# Fitting a Minibinder to a UspA Domain Protein

The target is a UspA domain-containing protein from Actinomycetota, and the sequence used here may represent just one domain of it. The binding site spans an exposed strand, the loops nearby and parts of the adjacent helices.

Target sequence: MLLATLGVPLDPAAMRFAVDAAVEAGRPLVVANVVELPPLPLSVILGYDQLEDAPETAETLAASAELARSLGVRVERLRVRSPRPVAALLEIAGELRPGLLVFGPESGRLSRRARRKAVRAITDNVACLVWLAG

Starting binder, 76 residues: GVELLADEPSLRVSAEVLGPGTLDLRIEVDDPDAEPNADGRRRRVPTDRFIFDSAAEREEWLRQLRAALAARARAQ

Predicted starting complex, target first:
Amino acid sequence: MLLATLGVPLDPAAMRFAVDAAVEAGRPLVVANVVELPPLPLSVILGYDQLEDAPETAETLAASAELARSLGVRVERLRVRSPRPVAALLEIAGELRPGLLVFGPESGRLSRRARRKAVRAITDNVACLVWLAG
Amino acid sequence: GVELLADEPSLRVSAEVLGPGTLDLRIEVDDPDAEPNADGRRRRVPTDRFIFDSAAEREEWLRQLRAALAARARAQ
Repeated sequence: MLLATLGVPLDPAAMRFAVDAAVEAGRPLVVANVVELPPLPLSVILGYDQLEDAPETAETLAASAELARSLGVRVERLRVRSPRPVAALLEIAGELRPGLLVFGPESGRLSRRARRKAVRAITDNVACLVWLAG
Repeated sequence: GVELLADEPSLRVSAEVLGPGTLDLRIEVDDPDAEPNADGRRRRVPTDRFIFDSAAEREEWLRQLRAALAARARAQ
């Protein structure tokens, strides 16, 4: 099972759905945060903190993983950086080949344009079942 | 293997190539609120996976990173 966000907090319903699905299937859960890679070299020199997960996002990632672990699910957290975050998410899904992809950005946290583009790319390219937050 | 890209008092950077466009980057920064690690330093150690379209894009990004770290070290 793959539970993913794009640098924003995970939707609580998406967290519950992904964890419940992993428990029911007896399968591992991967919790991924996929974030755009900032321009180099300035971001490395001046702003290392820009590579950190935003605190609120990090809290939801940790909460999702802890909930899964408390229910006996093997969980792996994955932090991903890419010049093309949605393309990287698709590559992760192709490599992991999960039975379910939960696209979990909390409602209103992505711009409407960004969400629409991500959803279109996921639905056009992902071969597994997809659950979309929001 | 793991390549050490920077080893300074406040910053340690290492990289491990995992595939054609994929690498893990470990960036260790001083964090006085963190638990001491094995060497006794208080550092936050995120492990990030970087995904590029190709090995060529990855290597160009790494070249720029090495140059930036070297310039930073000279400015210290």

All structures and binding outcomes below are computed predictions, and none has been measured in the laboratory.

At the start, the binder's fourth strand pairs with the target's strand through backbone hydrogen bonds to Arg79 and Arg81. The binder's helix lies against target Leu37, Val44 and Ile45. Every change is made in the binder, and each mutant is compared with the parent, the best design up to that point.

## The paired strands and their surroundings

Taken together, Asp48Glu and Phe50Glu appear to disfavor binding strongly. In the parent, binder Asp48 forms a salt bridge with target Arg79, while its strand neighbor Phe50 rests on target Leu37 and Arg81. The mutant cannot be placed reliably on the target. Putting a charge against leucine may be costly, but this pair alone cannot apportion the blame.

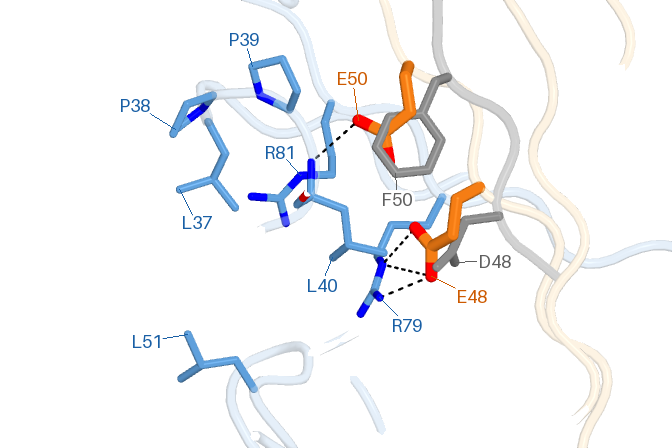
Asp48Glu and Phe50Glu near target Leu37, Arg79 and Arg81, with old side chains in gray, new ones in orange and target residues in blue. These views use one predicted model apiece and draw its polar contacts as dashes; a bond that most other predictions lack is treated as absent in the text.

If Leu69Glu is introduced, predicted binding stays about the same. Leu69, in the binder's helix, has no consistent contact, whereas glutamate forms a hydrogen bond with target Tyr48. A bond at the rim may do little more than replace one with water. The parent is kept.

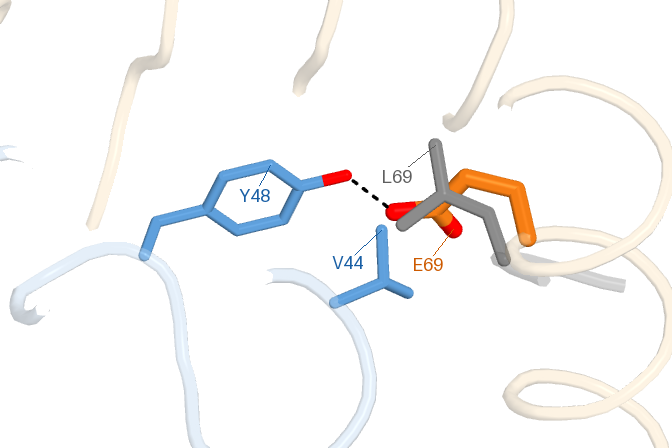
Leu69Glu beside target Val44 and Tyr48.

The mutant carrying Asp48Ser and Glu57Arg is expected to roughly match the parent's affinity. Serine replaces the salt bridge to target Arg79 with a hydrogen bond, and the change in the helix removes the salt bridge to target Arg84. The binder's Pro46 gains a backbone hydrogen bond to Arg79, and its helix gains target Pro41 while losing Ile45. Gains and losses may cancel, and neither change is kept.

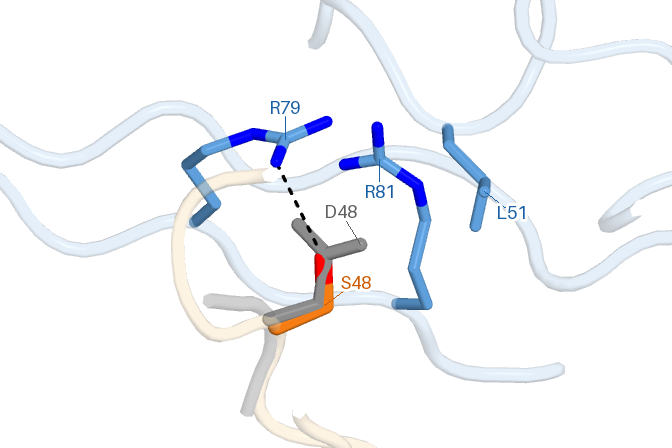
Asp48Ser with target Leu51, Arg79 and Arg81.

Ile51Phe is predicted to weaken binding. From the pairing strand, binder Ile51 fits against target Val80, Ala88 and Ile92. With phenylalanine, no dependable bound arrangement emerges, which suggests that the rigid ring is too bulky for this hydrophobic pocket.

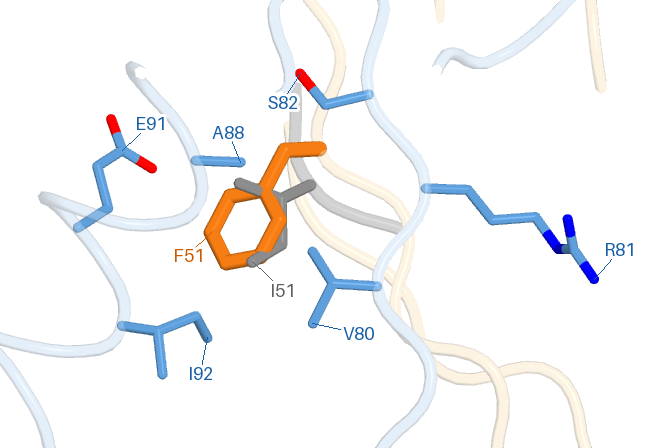
Ile51Phe among target Val80, Ala88 and Ile92.

For Asp48Glu alone, the prediction is a setback. Glutamate retains the charge that pairs with target Arg79, yet the binder's placement again becomes uncertain. Side-chain length therefore seems to matter here. The loss is smaller than in the double mutant, implying that Phe50Glu adds a penalty of its own.

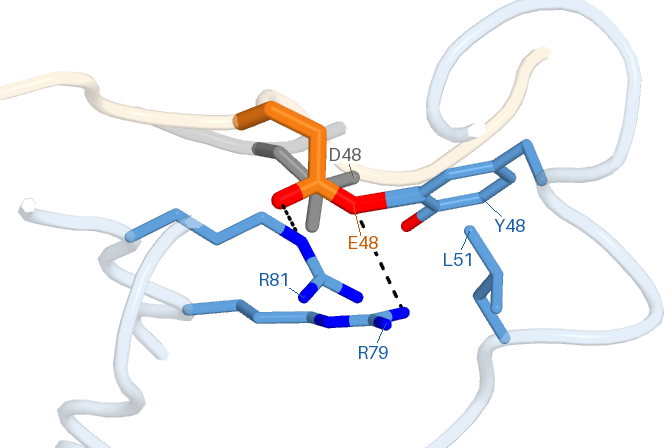
Asp48Glu near target Leu51, Arg79 and Arg81.

## Side chains along the pairing strand

Pro46Leu raises the predicted affinity. Proline, early in the binder's pairing strand, only grazes target Arg79, whereas leucine lies against target Glu52. Even charged residues offer carbon chains to pack on, and removing proline may also let the strand settle more comfortably. This mutant becomes the parent.

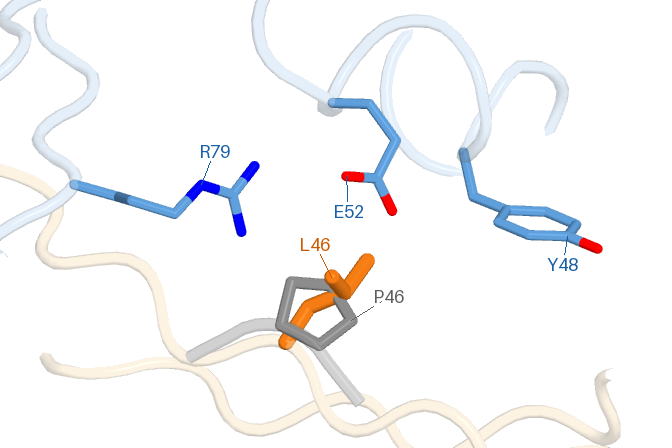
Pro46Leu with target Tyr48, Glu52 and Arg79.

On its own, Asp48Asn appears to favor binding. In the current parent, the aspartate forms salt bridges with target Arg79 and Arg81. Asparagine still lies against both, contacts target Leu51, and makes hydrogen bonds to Arg81 and the Leu51 backbone. Binder Thr47 also gains a backbone hydrogen bond to target Arg79.

An amide can donate hydrogen bonds as well as accept them, while a carboxylate only accepts. That versatility, at the same length, probably outweighs the lost charge. Asn48 joins Leu46 in the parent.

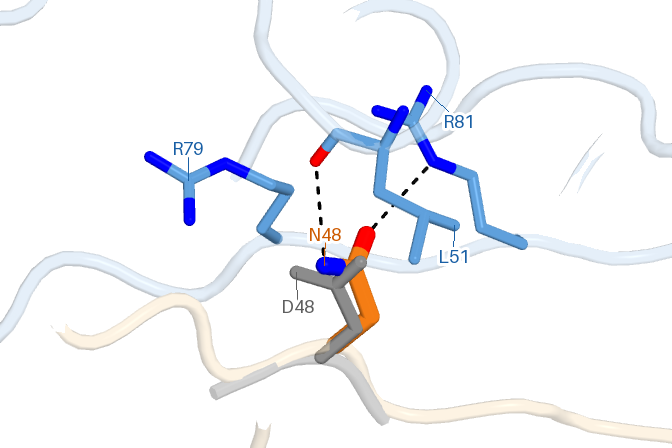
Asp48Asn between target Leu51, Arg79 and Arg81.

With Leu46Asp introduced, modelled binding weakens sharply. Aspartate gains a salt bridge to target Arg79 but gives up the leucine's packing on target Tyr48 and Glu52. Binder Thr47 and Asn48 lose their hydrogen bonds to target Arg79 and the Leu51 backbone, respectively, and binder Leu11 leaves target Tyr48. The leucine seems to support a whole network that one ion pair cannot replace.

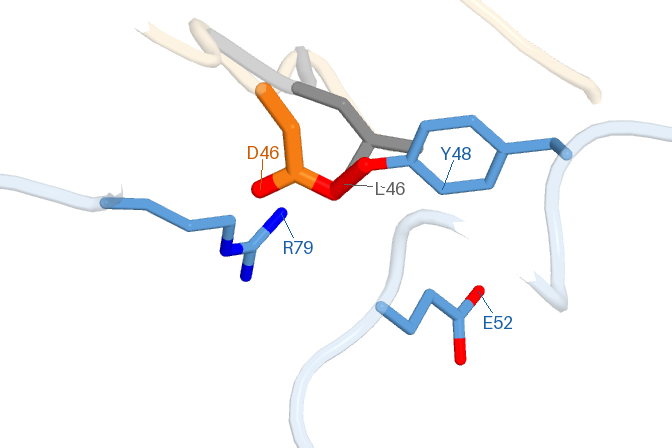
Leu46Asp with target Tyr48, Glu52 and Arg79.

The Ile51Ala mutant is expected to lose much of its affinity. Its backbone still bonds to target Arg81 and Ser82, but the methyl group cannot reproduce isoleucine's contacts with target Val80, Ala88, Glu91 and Ile92. Binder Phe52 and Trp61 also lose contact with target Pro83 and Leu37, respectively. Strand pairing apparently needs a filled pocket beside it.

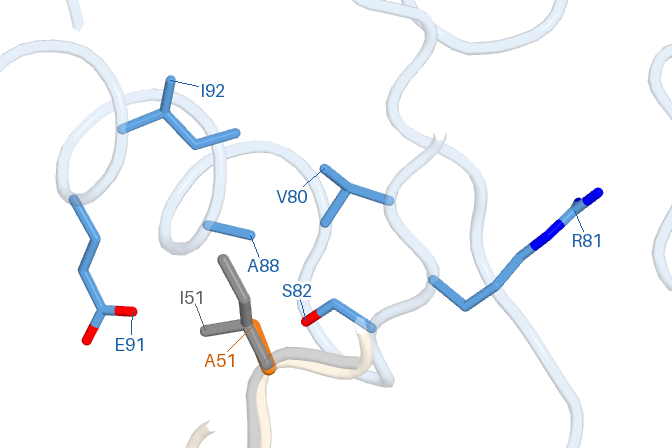
Ile51Ala facing target Val80, Ala88, Glu91 and Ile92.

Asn48Asp combined with Leu65Val is predicted to weaken binding. Aspartate restores the salt bridge to target Arg79 but forfeits the hydrogen bonds to Arg81 and the target's Leu51 backbone, and several nearby contacts disappear. In the binder's helix, position 65 moves from target Ile45 to Leu42. Undoing Asp48Asn could account for the loss, so the effect of valine remains unresolved.

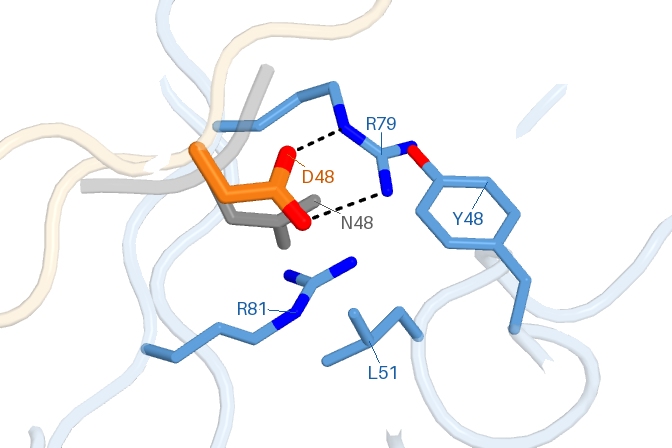
Asn48Asp near target Leu51, Arg79 and Arg81.

For Arg49Trp, the computed result is a setback. Like the binder's arginine, tryptophan pairs through its backbone with target Arg79 and Arg81 and touches Leu78, and it additionally reaches Val80. These contacts do not explain the decline, and the parent keeps Arg49.

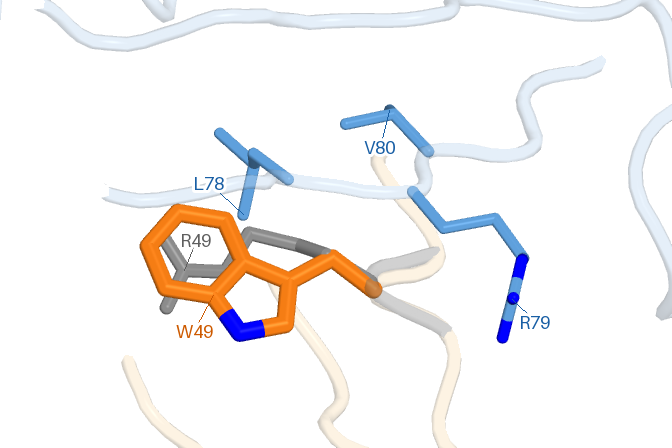
Arg49Trp alongside target Leu78, Arg79 and Val80.

## The binder's helix and the hydrophobic contacts

Leu69Trp leaves the predicted affinity essentially unchanged. Leucine only brushes target Ile45, while the larger ring covers both Ile45 and Tyr48. Binder Arg72 also reaches Ile45, but binder Val29 loses its contact with target Tyr48. One contact may simply be traded for another, and the change is not kept.

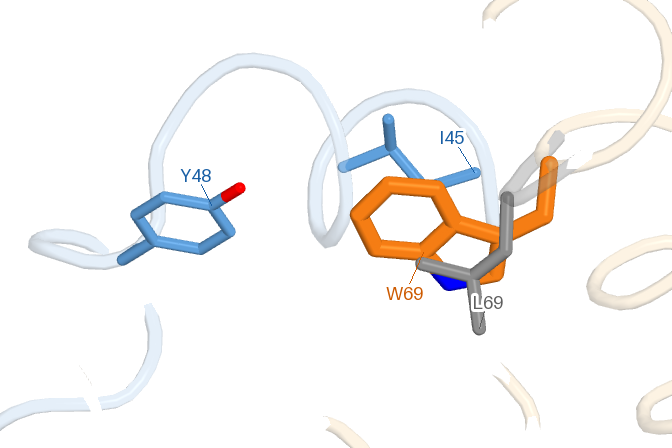
Leu69Trp against target Ile45 and Tyr48.

Taken alone, Leu65Met appears to be neutral for binding. The flexible methionine rests on target Pro41, where leucine rests on Ile45. Either hydrophobic side chain seems able to find a partner from this part of the helix. Leu65 stays.

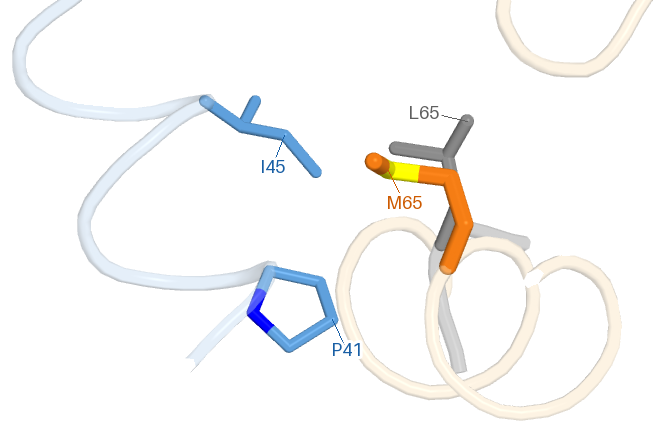
Leu65Met near target Pro41 and Ile45.

If Val29Gln and Phe50Leu are introduced together, predicted binding improves. Glutamine, on the binder's third strand, lies against target Tyr48 as valine does. Leucine likewise keeps phenylalanine's contacts with target Leu37 and Arg81. The visible gain is at binder Leu46, which now also packs against target Leu51 and Arg79. The strand may sit more snugly, although neither change can be credited individually. Both enter the parent.

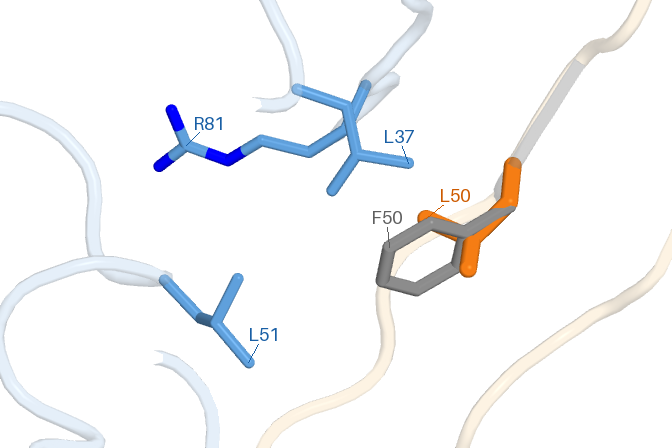
Phe50Leu with target Leu37, Leu51 and Arg81.

The Arg72Gln mutant is expected to keep about the parent's affinity. Arginine, late in the binder's helix, has no lasting contact, and glutamine only skims target Ile45 and Tyr48. Binder Leu46 loses its contact with target Arg79 at no evident cost. Position 72 appears peripheral, and the parent is retained.

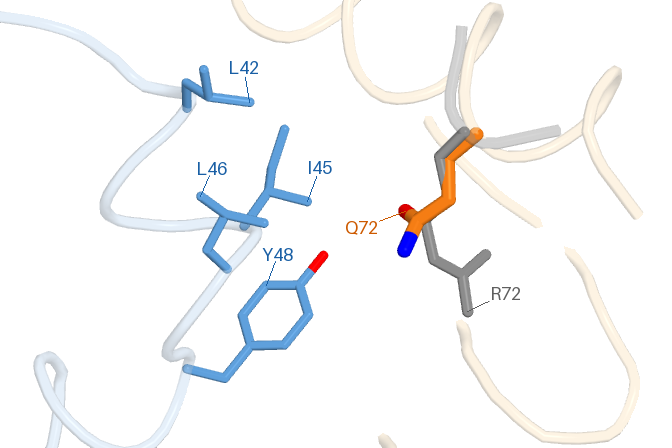
Arg72Gln near target Ile45 and Tyr48.

Gln29Gly together with Ile51His is predicted to weaken binding greatly. Glycine exchanges side-chain packing on target Tyr48 for a backbone hydrogen bond. Histidine keeps the strand pairing, touches target Val80 and Ala88, and forms a hydrogen bond with Glu91, but no longer packs on Glu91 or Ile92. A polar ring probably suits this pocket poorly, though glycine may also destabilize the binder's third strand.

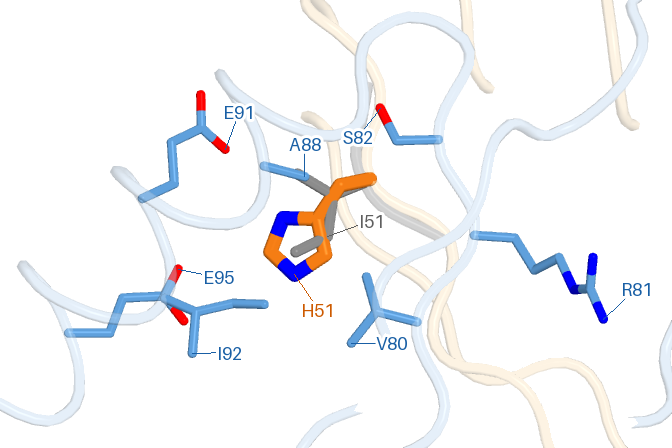
Ile51His among target Val80, Ala88, Glu91 and Ile92.

For Trp61Phe, the prediction is a neutral change. Tryptophan in the binder's helix spans target Leu37 and Leu40, while phenylalanine reaches only Leu37. The smaller ring apparently supplies enough hydrophobic cover, but with no gain the parent keeps Trp61.

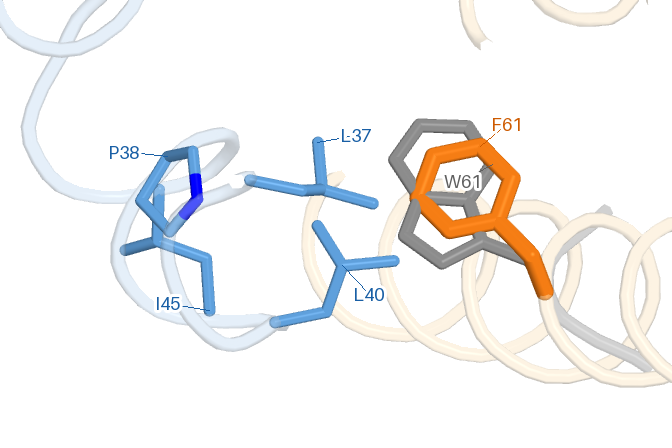
Trp61Phe beside target Leu37 and Leu40.

## What the target asks of a binder

The best design carries Val29Gln, Pro46Leu, Asp48Asn and Phe50Leu. It is predicted to bind far better than the starting binder, and its interface is modelled with confidence.

Final binder: GVELLADEPSLRVSAEVLGPGTLDLRIEQDDPDAEPNADGRRRRVLTNRLIFDSAAEREEWLRQLRAALAARARAQ

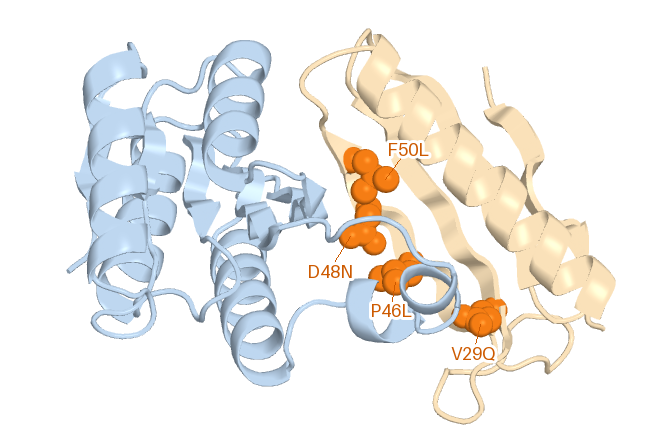
The whole final complex, with the target in pale blue, the binder in pale orange and side chains that differ from the start as orange spheres.

The predictions favor a binder strand paired with target Arg79 and Arg81 and supported by closely fitting side chains. Binder position 51 prefers isoleucine, which fills the pocket at target Val80, Ala88 and Ile92. Position 46 prefers leucine against target Leu51, Glu52 and Arg79. Position 48 does best with a short, neutral amide that bonds to Arg81 and the target's Leu51 backbone, and position 50 suits a hydrophobic residue against target Leu37.

Around this core, binder Gln29 rests on target Tyr48, and binder Phe52 on target Leu37 and Pro83. Binder Arg44 forms salt bridges with target Asp49 and Glu52, as do binder Asp53 and Glu57 with target Arg84, although none of these is tested in isolation. The binder's helix is more forgiving, accepting phenylalanine at 61, methionine at 65 and varied side chains at 69 and 72 without a predicted gain.

The predictions argue against acidic residues at binder positions 46, 48 and probably 50, despite the target's nearby arginines. They also disfavor tryptophan at 49, and shrinking Ile51 or replacing it with a ring. On this surface, fit and hydrogen-bond geometry appear to count for more than an extra salt bridge.